# Side-chain preferences of a nanobody directed at a helix-turn-helix regulator

A tyrosine near the end of a helix, offering both an aromatic face and a hydroxyl group, distinguished the site studied here. It belonged to a helix-turn-helix transcriptional regulator from Bacillaceae, and the binder was a 126-residue nanobody.

Target sequence: MYILMQYRKNERLIKLRKEKGLTQKNLADALNMNQSMISCVETGKKEFGKENKVKVANYFGVTVEYLFYERYMNETA

Starting nanobody: QVQLVESGGGLVQPGGSLRLSCAASGSIFSLNIMGWYRQAPGKQRELVAHILSTGTKVYADSVKGRFTISRDNAKNTVYLQMNSLKPEDTAVYYCNEWGGYYGYSGPGPYRGLDSWGQGTQVTVSS

Computed backbone of the complex, before any changes:
Amino acid sequence: MYILMQYRKNERLIKLRKEKGLTQKNLADALNMNQSMISCVETGKKEFGKENKVKVANYFGVTVEYLFYERYMNETA
Amino acid sequence: QVQLVESGGGLVQPGGSLRLSCAASGSIFSLNIMGWYRQAPGKQRELVAHILSTGTKVYADSVKGRFTISRDNAKNTVYLQMNSLKPEDTAVYYCNEWGGYYGYSGPGPYRGLDSWGQGTQVTVSS
Repeated sequence: MYILMQYRKNERLIKLRKEKGLTQKNLADALNMNQSMISCVETGKKEFGKENKVKVANYFGVTVEYLFYERYMNETA
Repeated sequence: QVQLVESGGGLVQPGGSLRLSCAASGSIFSLNIMGWYRQAPGKQRELVAHILSTGTKVYADSVKGRFTISRDNAKNTVYLQMNSLKPEDTAVYYCNEWGGYYGYSGPGPYRGLDSWGQGTQVTVSS
């Protein structure tokens, strides 16, 4: 059986972006990224590399752990 | 804690200009993001412009080319130069500071503290 792996939809990123009143385009421009990359990460089709994870977390004032990793850790406990 | 005081709002004719100022005071340094939001009656608050401590600027599409955000880090002040004003720019304009690194002591979601000014009214009417 072959299992296709995807990342999870990043609801924390979506919530933070919307709370600041940002479109995906606004966020992409702020981070110097493509809007399609923001969309893919939010929907779980892609994930940011390590450096971009730090850049995004710092933009919102949250930890990398909170934004990208804690949503998985709660499931392992 | 950061305190924000806006000034420069007022009544202006279409095509006119205004310059908003927002002075930040308090103990917060290297403010990561400062910017302007606006809220018209019956509408949700929307982004107008952000400027990061690095100088990167983000504008709402509706104001791009007409508004310019800038910051003077020595004075902890952000400015919004508004040119070619239209009636649809009528709103209360709020200064916002997003301190991005409050660290790790805040309750989840560990977001930085937002600071907001009291708002300044901009009215564009003919």

All structures and outcomes were computed, and none was measured. Residues were numbered sequentially along each chain, without an antibody numbering scheme. Each variant carried swaps in the binder and was compared with the working design, the best obtained up to that point.

Initially, the binder's CDR2 lay against target N26, A30 and Y59, the tyrosine in question. CDR3 reached target K20 and the stretch from Y59 to Y66, while framework Y37 also engaged that lysine.

## 1. N32->S/G100->S/Y104->G

With N32->S/G100->S/Y104->G introduced, the predicted verdict was impairment. Binder N32, in CDR1, had hydrogen-bonded to the backbone of target N58, and the two CDR3 residues had grazed target G61 and T63. The shorter serine at 32 may have fallen short of its partner, but the variant could not be placed reliably.

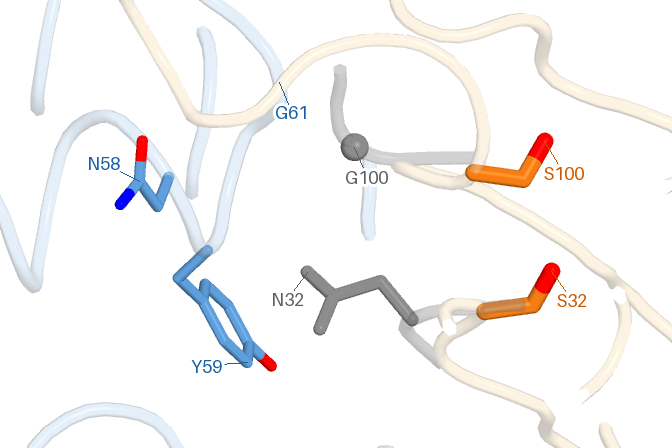
G100->S and N32->S overlaid on the earlier pose near target N58, Y59 and G61, with old side chains gray, new ones orange and target residues blue. Throughout, dashed lines are the polar contacts of just the one model drawn; only those that persist from model to model count as bonds in the text.

## 2. I33->T/T56->N/Y110->K

Adding I33->T/T56->N/Y110->K was expected to make binding tighter. In CDR2, N56 hydrogen-bonded to the backbone of target A30, which threonine had only brushed, plausibly because the amide reached farther. T33 loosened the packing on target Y59, and K110 skimmed target G61, V62 and T63. Elsewhere, binder L52 gained packing on target A30, binder L47 left target N26, and a like-charge approach between binder K64 and target K25 disappeared. No swap could be credited alone, and all three were carried forward.

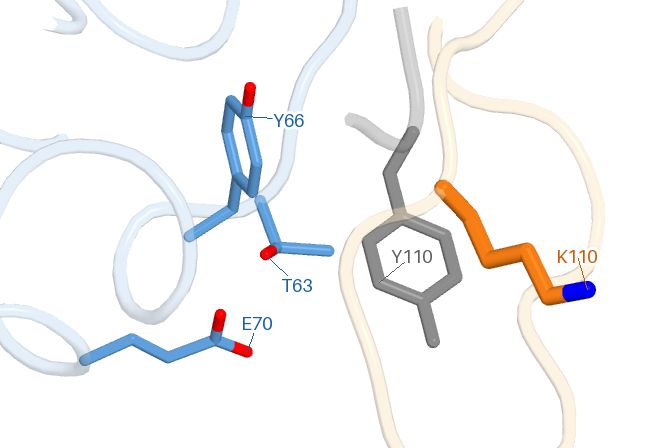
Y110->K beside target T63, Y66 and E70.

## 3. L52->M/G99->L

For L52->M/G99->L, predicted affinity fell below that of the working design. L52 in CDR2 had rested on target A30 and Y59, while G99 in CDR3 lay lightly against target N58, Y59 and G61. A longer side chain at either position might have crowded this surface, although no dependable pose emerged to show it.

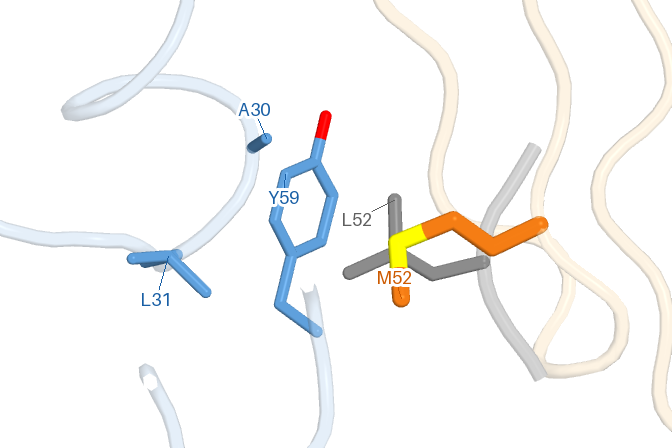
L52->M near target A30, L31 and Y59.

## 4. Y102->L

The computed outcome of Y102->L was essentially flat for binding. Neither residue at this CDR3 position held a steady contact with the target, so the ring appeared dispensable. The working design nevertheless kept its tyrosine.

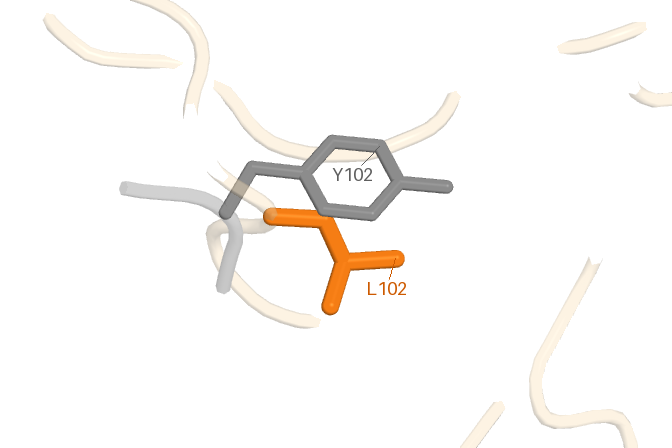
Y102->L, with no target residue close enough to be drawn.

## 5. T33->G/Y101->N/R111->Y

T33->G/Y101->N/R111->Y was predicted to make the nanobody bind much worse. In CDR3, Y101 had packed against target T63, and R111 had combined a salt bridge to target E19 with packing on V62. T33 had only grazed target Y59. The swaps removed a ring from one position and a positive charge from another, either of which could have mattered, but the resulting arrangement was uncertain.

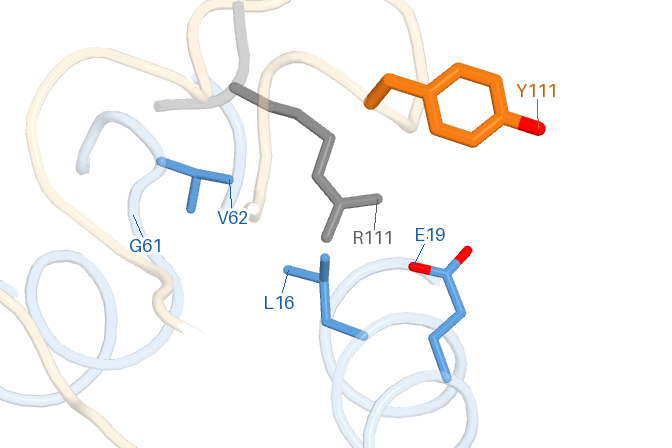
R111->Y overlaid on the earlier pose near target L16, E19, G61 and V62.

## 6. H50->R/W98->N/G108->K

With H50->R/W98->N/G108->K, the binder was expected to bind worse. H50 in CDR2 had hydrogen-bonded to target Y59 and leaned on L22. In CDR3, W98 had covered target K20, Y59 and F60, whereas G108 had scarcely met target E70. Asparagine could hardly replace the broad indole surface, though with three swaps and no trustworthy pose this remained an inference.

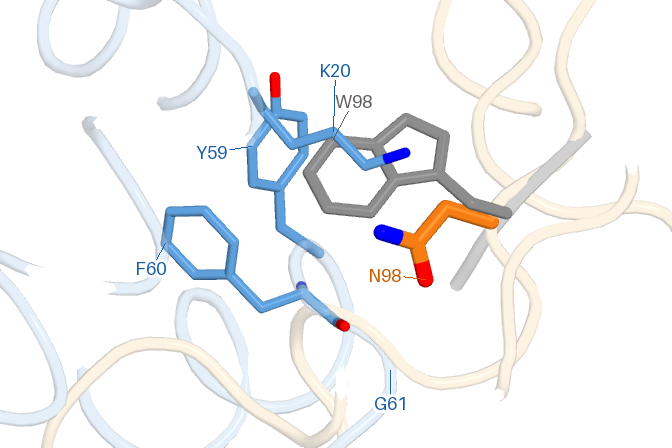
W98->N overlaid on the earlier pose near target K20, Y59, F60 and G61.

## 7. W98->H/G100->Q

The predicted verdict on W98->H/G100->Q was severe impairment. Histidine kept an aromatic ring at 98 but offered less surface for target K20, Y59 and F60. Glutamine added bulk where glycine had skirted target N58 and G61. The complex was not modelled with confidence, so a need for the full indole was suggested without being established.

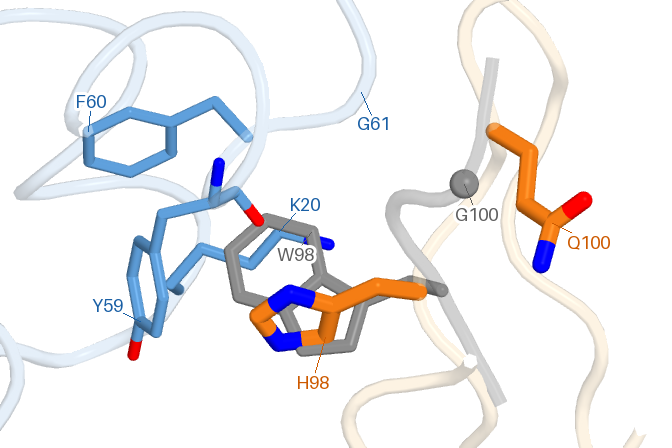
W98->H and G100->Q near target K20, Y59, F60 and G61.

## 8. L52->Y/V58->D/R111->G

Adding L52->Y/V58->D/R111->G was expected to weaken binding greatly. Binder L52 and V58 had formed a nonpolar CDR2 patch over target N26, A30 and Y59. The swaps put a large ring and a carboxylate there, and removed the arginine that paired with target E19. Each was a plausible liability, but no convincing placement was found.

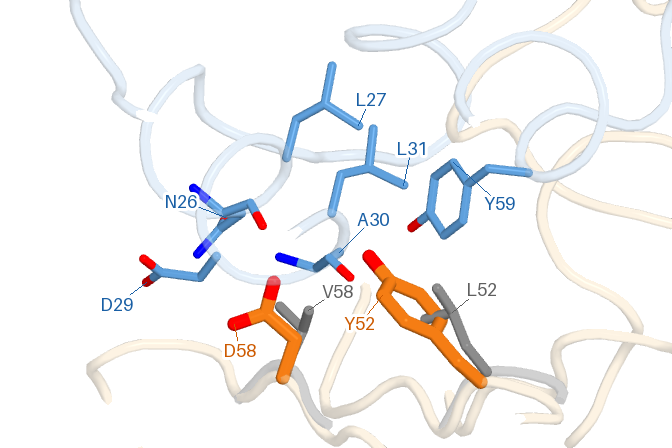
L52->Y and V58->D overlaid on the earlier pose near target N26, D29, A30 and Y59.

## 9. G100->P

With G100->P alone, predicted affinity rose far above that of the working design. Proline packed against target N58, which glycine had merely brushed. Binder N56 also gained packing on target A30, and binder K110 on target T63, although binder P109 left target Y66. Proline probably supplied a compact nonpolar surface while restricting CDR3 to a suitable shape. The swap was retained.

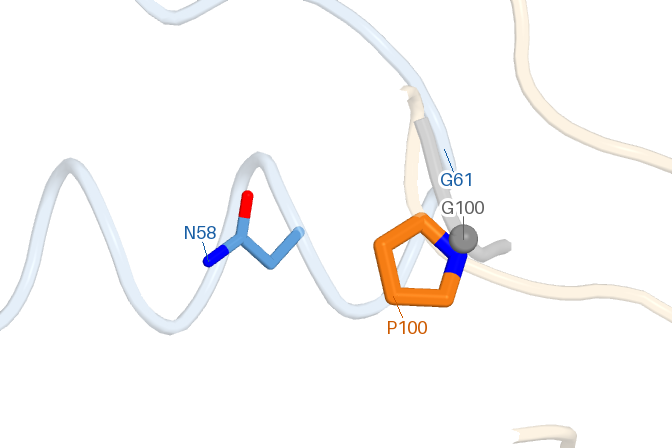
G100->P beside target N58 and G61.

## 10. N56->S/G103->Y/K110->Y

The computed outcome of N56->S/G103->Y/K110->Y was strongly negative for binding. Serine lost both the hydrogen bond and the packing that N56 had made with target A30. Y110 met target T63 as lysine had, and position 103 remained without a steady partner. Binder W98 gained target F60, while binder R111 lost target V62. The shortened side chain at 56 offered the most direct, though untested, explanation.

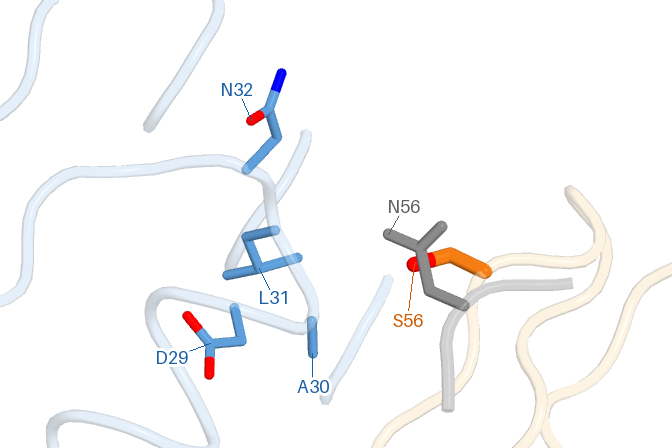
N56->S near target D29, A30, L31 and N32.

## 11. K57->T

K57->T was predicted to make the nanobody bind about the same. This CDR2 position had no lasting contact in either form, and the loss of packing between binder N56 and target A30 had no evident cost. The swap was not kept.

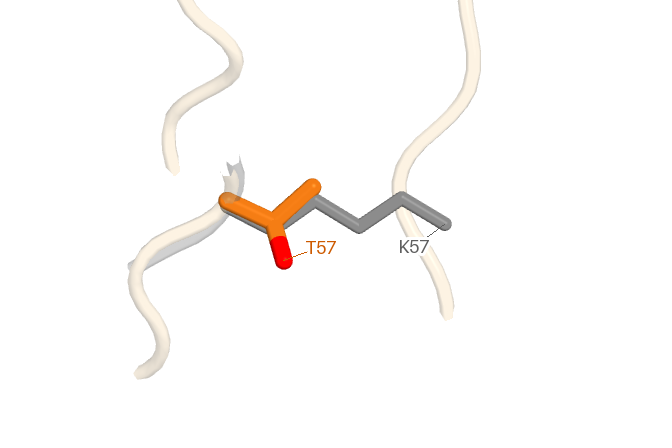
K57->T, with no target residue near enough to appear.

## 12. V58->W/G99->L/P100->Y

With V58->W/G99->L/P100->Y, the binder was expected to bind far worse. Each swap enlarged a small residue close to the target: V58 had sat on target N26 and A30, G99 beside target N58 and G61, and P100 on target N58. Crowding was a reasonable inference, but the variant's position was unresolved.

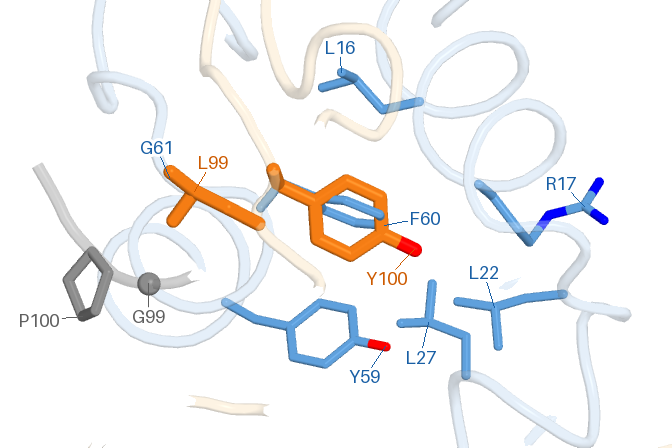
P100->Y and G99->L overlaid on the earlier pose near target L16, L22, Y59, F60 and G61.

## 13. R111->S/G112->H

When R111->S/G112->H was introduced, the predicted verdict was a large impairment. R111 had by then been packing on target V62 and hydrogen-bonding to Y66, and serine did neither. H112 lay against target G61, but without glycine's backbone-to-backbone hydrogen bond. Binder P109 regained target Y66, while binder L47, N56 and P100 lost packing, suggesting that the disturbance had spread beyond the swaps.

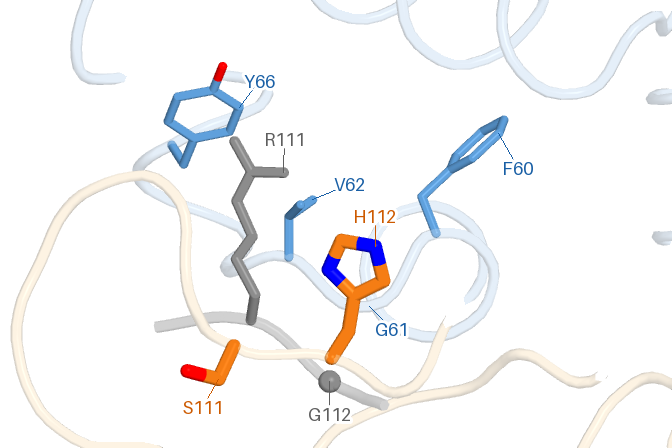
R111->S and G112->H near target F60, G61, V62 and Y66.

## 14. L52->T/Y102->L

Adding L52->T/Y102->L was expected to tighten binding. T52 kept the packing on target A30 but gave up Y59, and position 102 still had no steady partner. Binder L47 and H50 lost their packing on target G21 and L22, respectively, so the contacts did not explain the gain. Because Y102->L had been neutral in an earlier background, the smaller threonine was the likelier cause. Both swaps entered the working design.

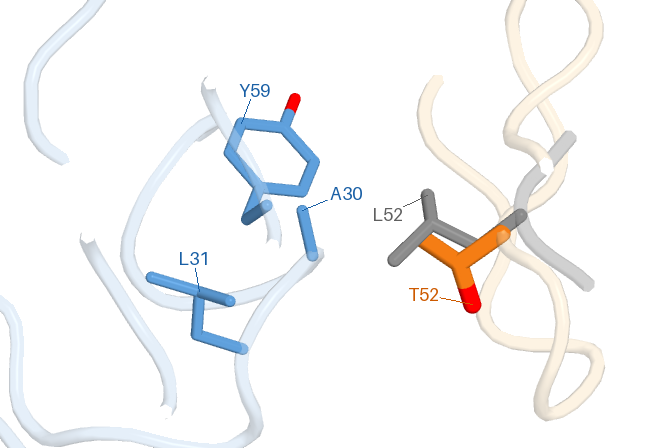
L52->T near target A30, L31 and Y59.

## 15. Y101->I/G112->D

For Y101->I/G112->D, predicted affinity dropped far below that of the working design. I101 packed on target G61 and V62 instead of T63, and D112 lost the backbone bond to target G61. Binder N96 no longer hydrogen-bonded to target K20, and binder P100 and K110 lost packing. New contacts from binder W98 and P109 to target F60 and Y66 did not compensate. Glycine at 112 may have allowed a closer backbone approach than larger residues could.

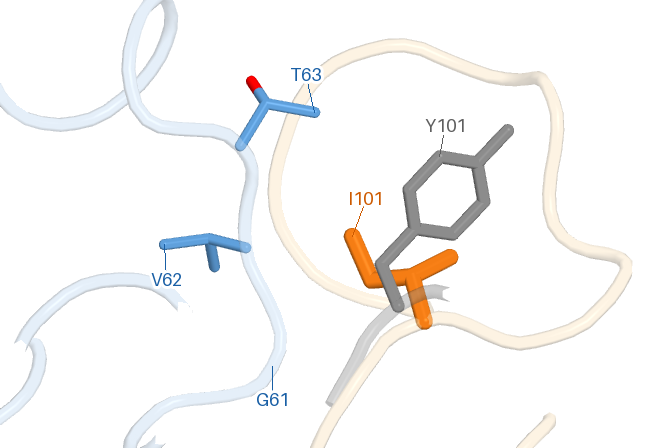
Y101->I beside target G61, V62 and T63.

## 16. N56->T/Y101->S

The computed outcome of N56->T/Y101->S was markedly negative. Threonine only grazed target D29 and A30, forfeiting asparagine's hydrogen bond, and S101 no longer reached target T63. Binder H50 also lost packing on target Y59, and binder R111 disengaged from target Y66. Both replacements seemed too short, although their effects were not separated.

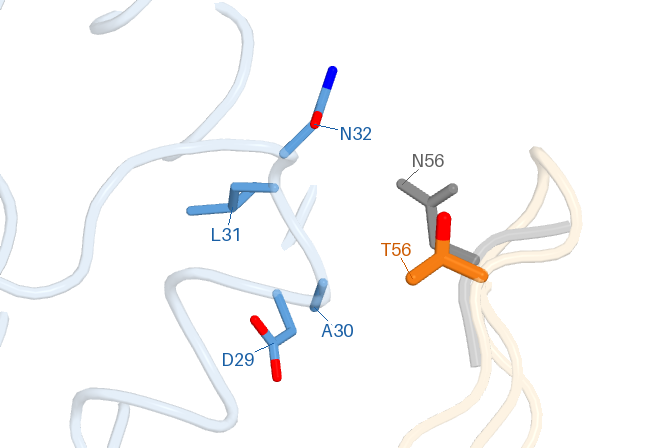
N56->T near target D29, A30, L31 and N32.

## 17. G99->F

G99->F was predicted to make the nanobody bind much worse. Glycine had made only glancing contact with target N58 and G61, yet this single swap left no credible pose. The position probably lacked room for a large side chain or needed glycine's backbone freedom, consistent with both variants that had carried leucine there.

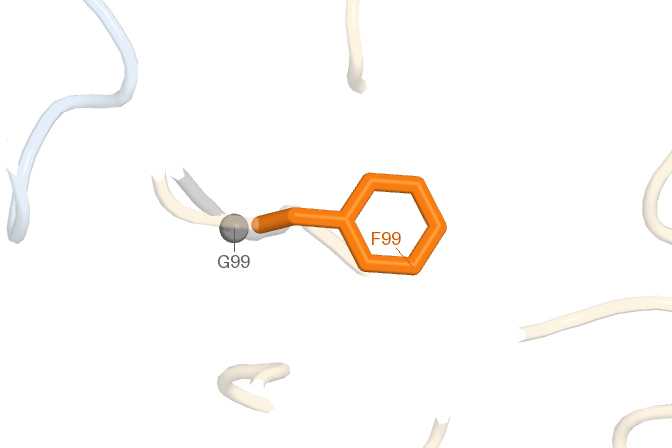
G99->F, with no target residue within drawing range.

## 18. N56->F/N96->Q/P100->Q

With N56->F/N96->Q/P100->Q, the binder was expected to bind far worse. Phenylalanine's side chain could not hydrogen-bond to the backbone of target A30. In CDR3, glutamine lengthened the amide at 96 that had bonded to target K20 and replaced the proline resting on target N58. The pose was too uncertain to show which change mattered.

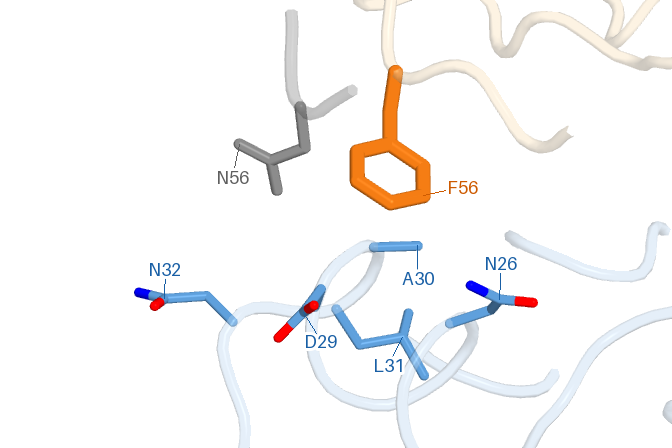
N56->F near target N26, D29, A30 and N32.

## 19. P100->R/G112->R/D114->L

The predicted verdict on P100->R/G112->R/D114->L was a substantial impairment. R100 exchanged packing on target N58 for a backbone hydrogen bond, R112 lost the bond to target G61, and L114 could not sustain the salt bridge to target K20. Binder N96 and W98 lost their hydrogen bonds to target K20 and Y59, and binder Y101 left target T63. CDR3 thus appeared to have loosened broadly.

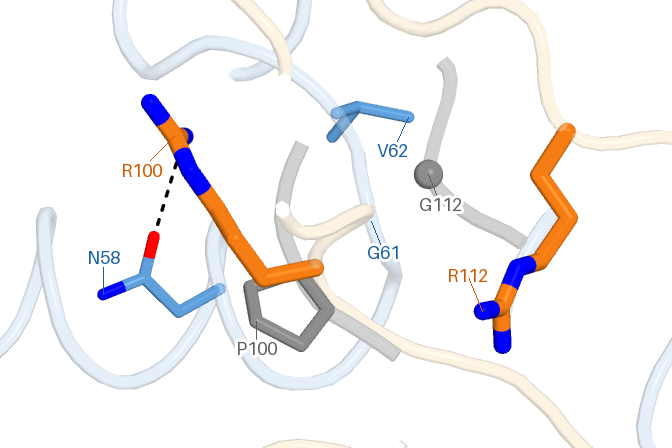
P100->R and G112->R near target N58, G61 and V62.

## What the predictions favored

The best design was variant 14, carrying I33->T/L52->T/T56->N/G100->P/Y102->L/Y110->K. It had a confidently modelled interface and was predicted to bind far better than the starting nanobody.

Final sequence: QVQLVESGGGLVQPGGSLRLSCAASGSIFSLNTMGWYRQAPGKQRELVAHITSTGNKVYADSVKGRFTISRDNAKNTVYLQMNSLKPEDTAVYYCNEWGPYLGYSGPGPKRGLDSWGQGTQVTVSS

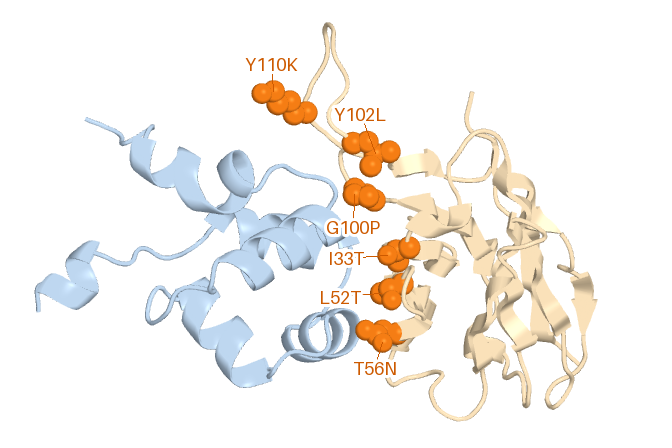
The final complex, with the target pale blue, the binder pale orange and the side chains that differ from the start shown as orange spheres.

The modelled interface rested on three areas of the target. K20 and Y59 were engaged by binder aromatics (Y37, H50 and W98), with the amide of binder N96 and the carboxylate of binder D114 serving the lysine. Around target A30, the predictions favored compact side chains at binder 52 and 58, here threonine and valine, and asparagine at 56 to reach the backbone. Along target N58 to Y66, they favored glycine at binder 99, proline at 100, tyrosine at 101, the long, hydrogen-bonding arginine at 111 and glycine at 112. Binder 57 and 102 tolerated the swaps tried.

Only the preferences at 99 and 100 were isolated by single swaps, and the rest were inferred from contacts and combined changes. Within that limit, the predictions argued against adding bulk at 52, 58, 99 or 112, shrinking 56, 98, 101 or 111, replacing the proline at 100, and removing the negative charge that faced target K20.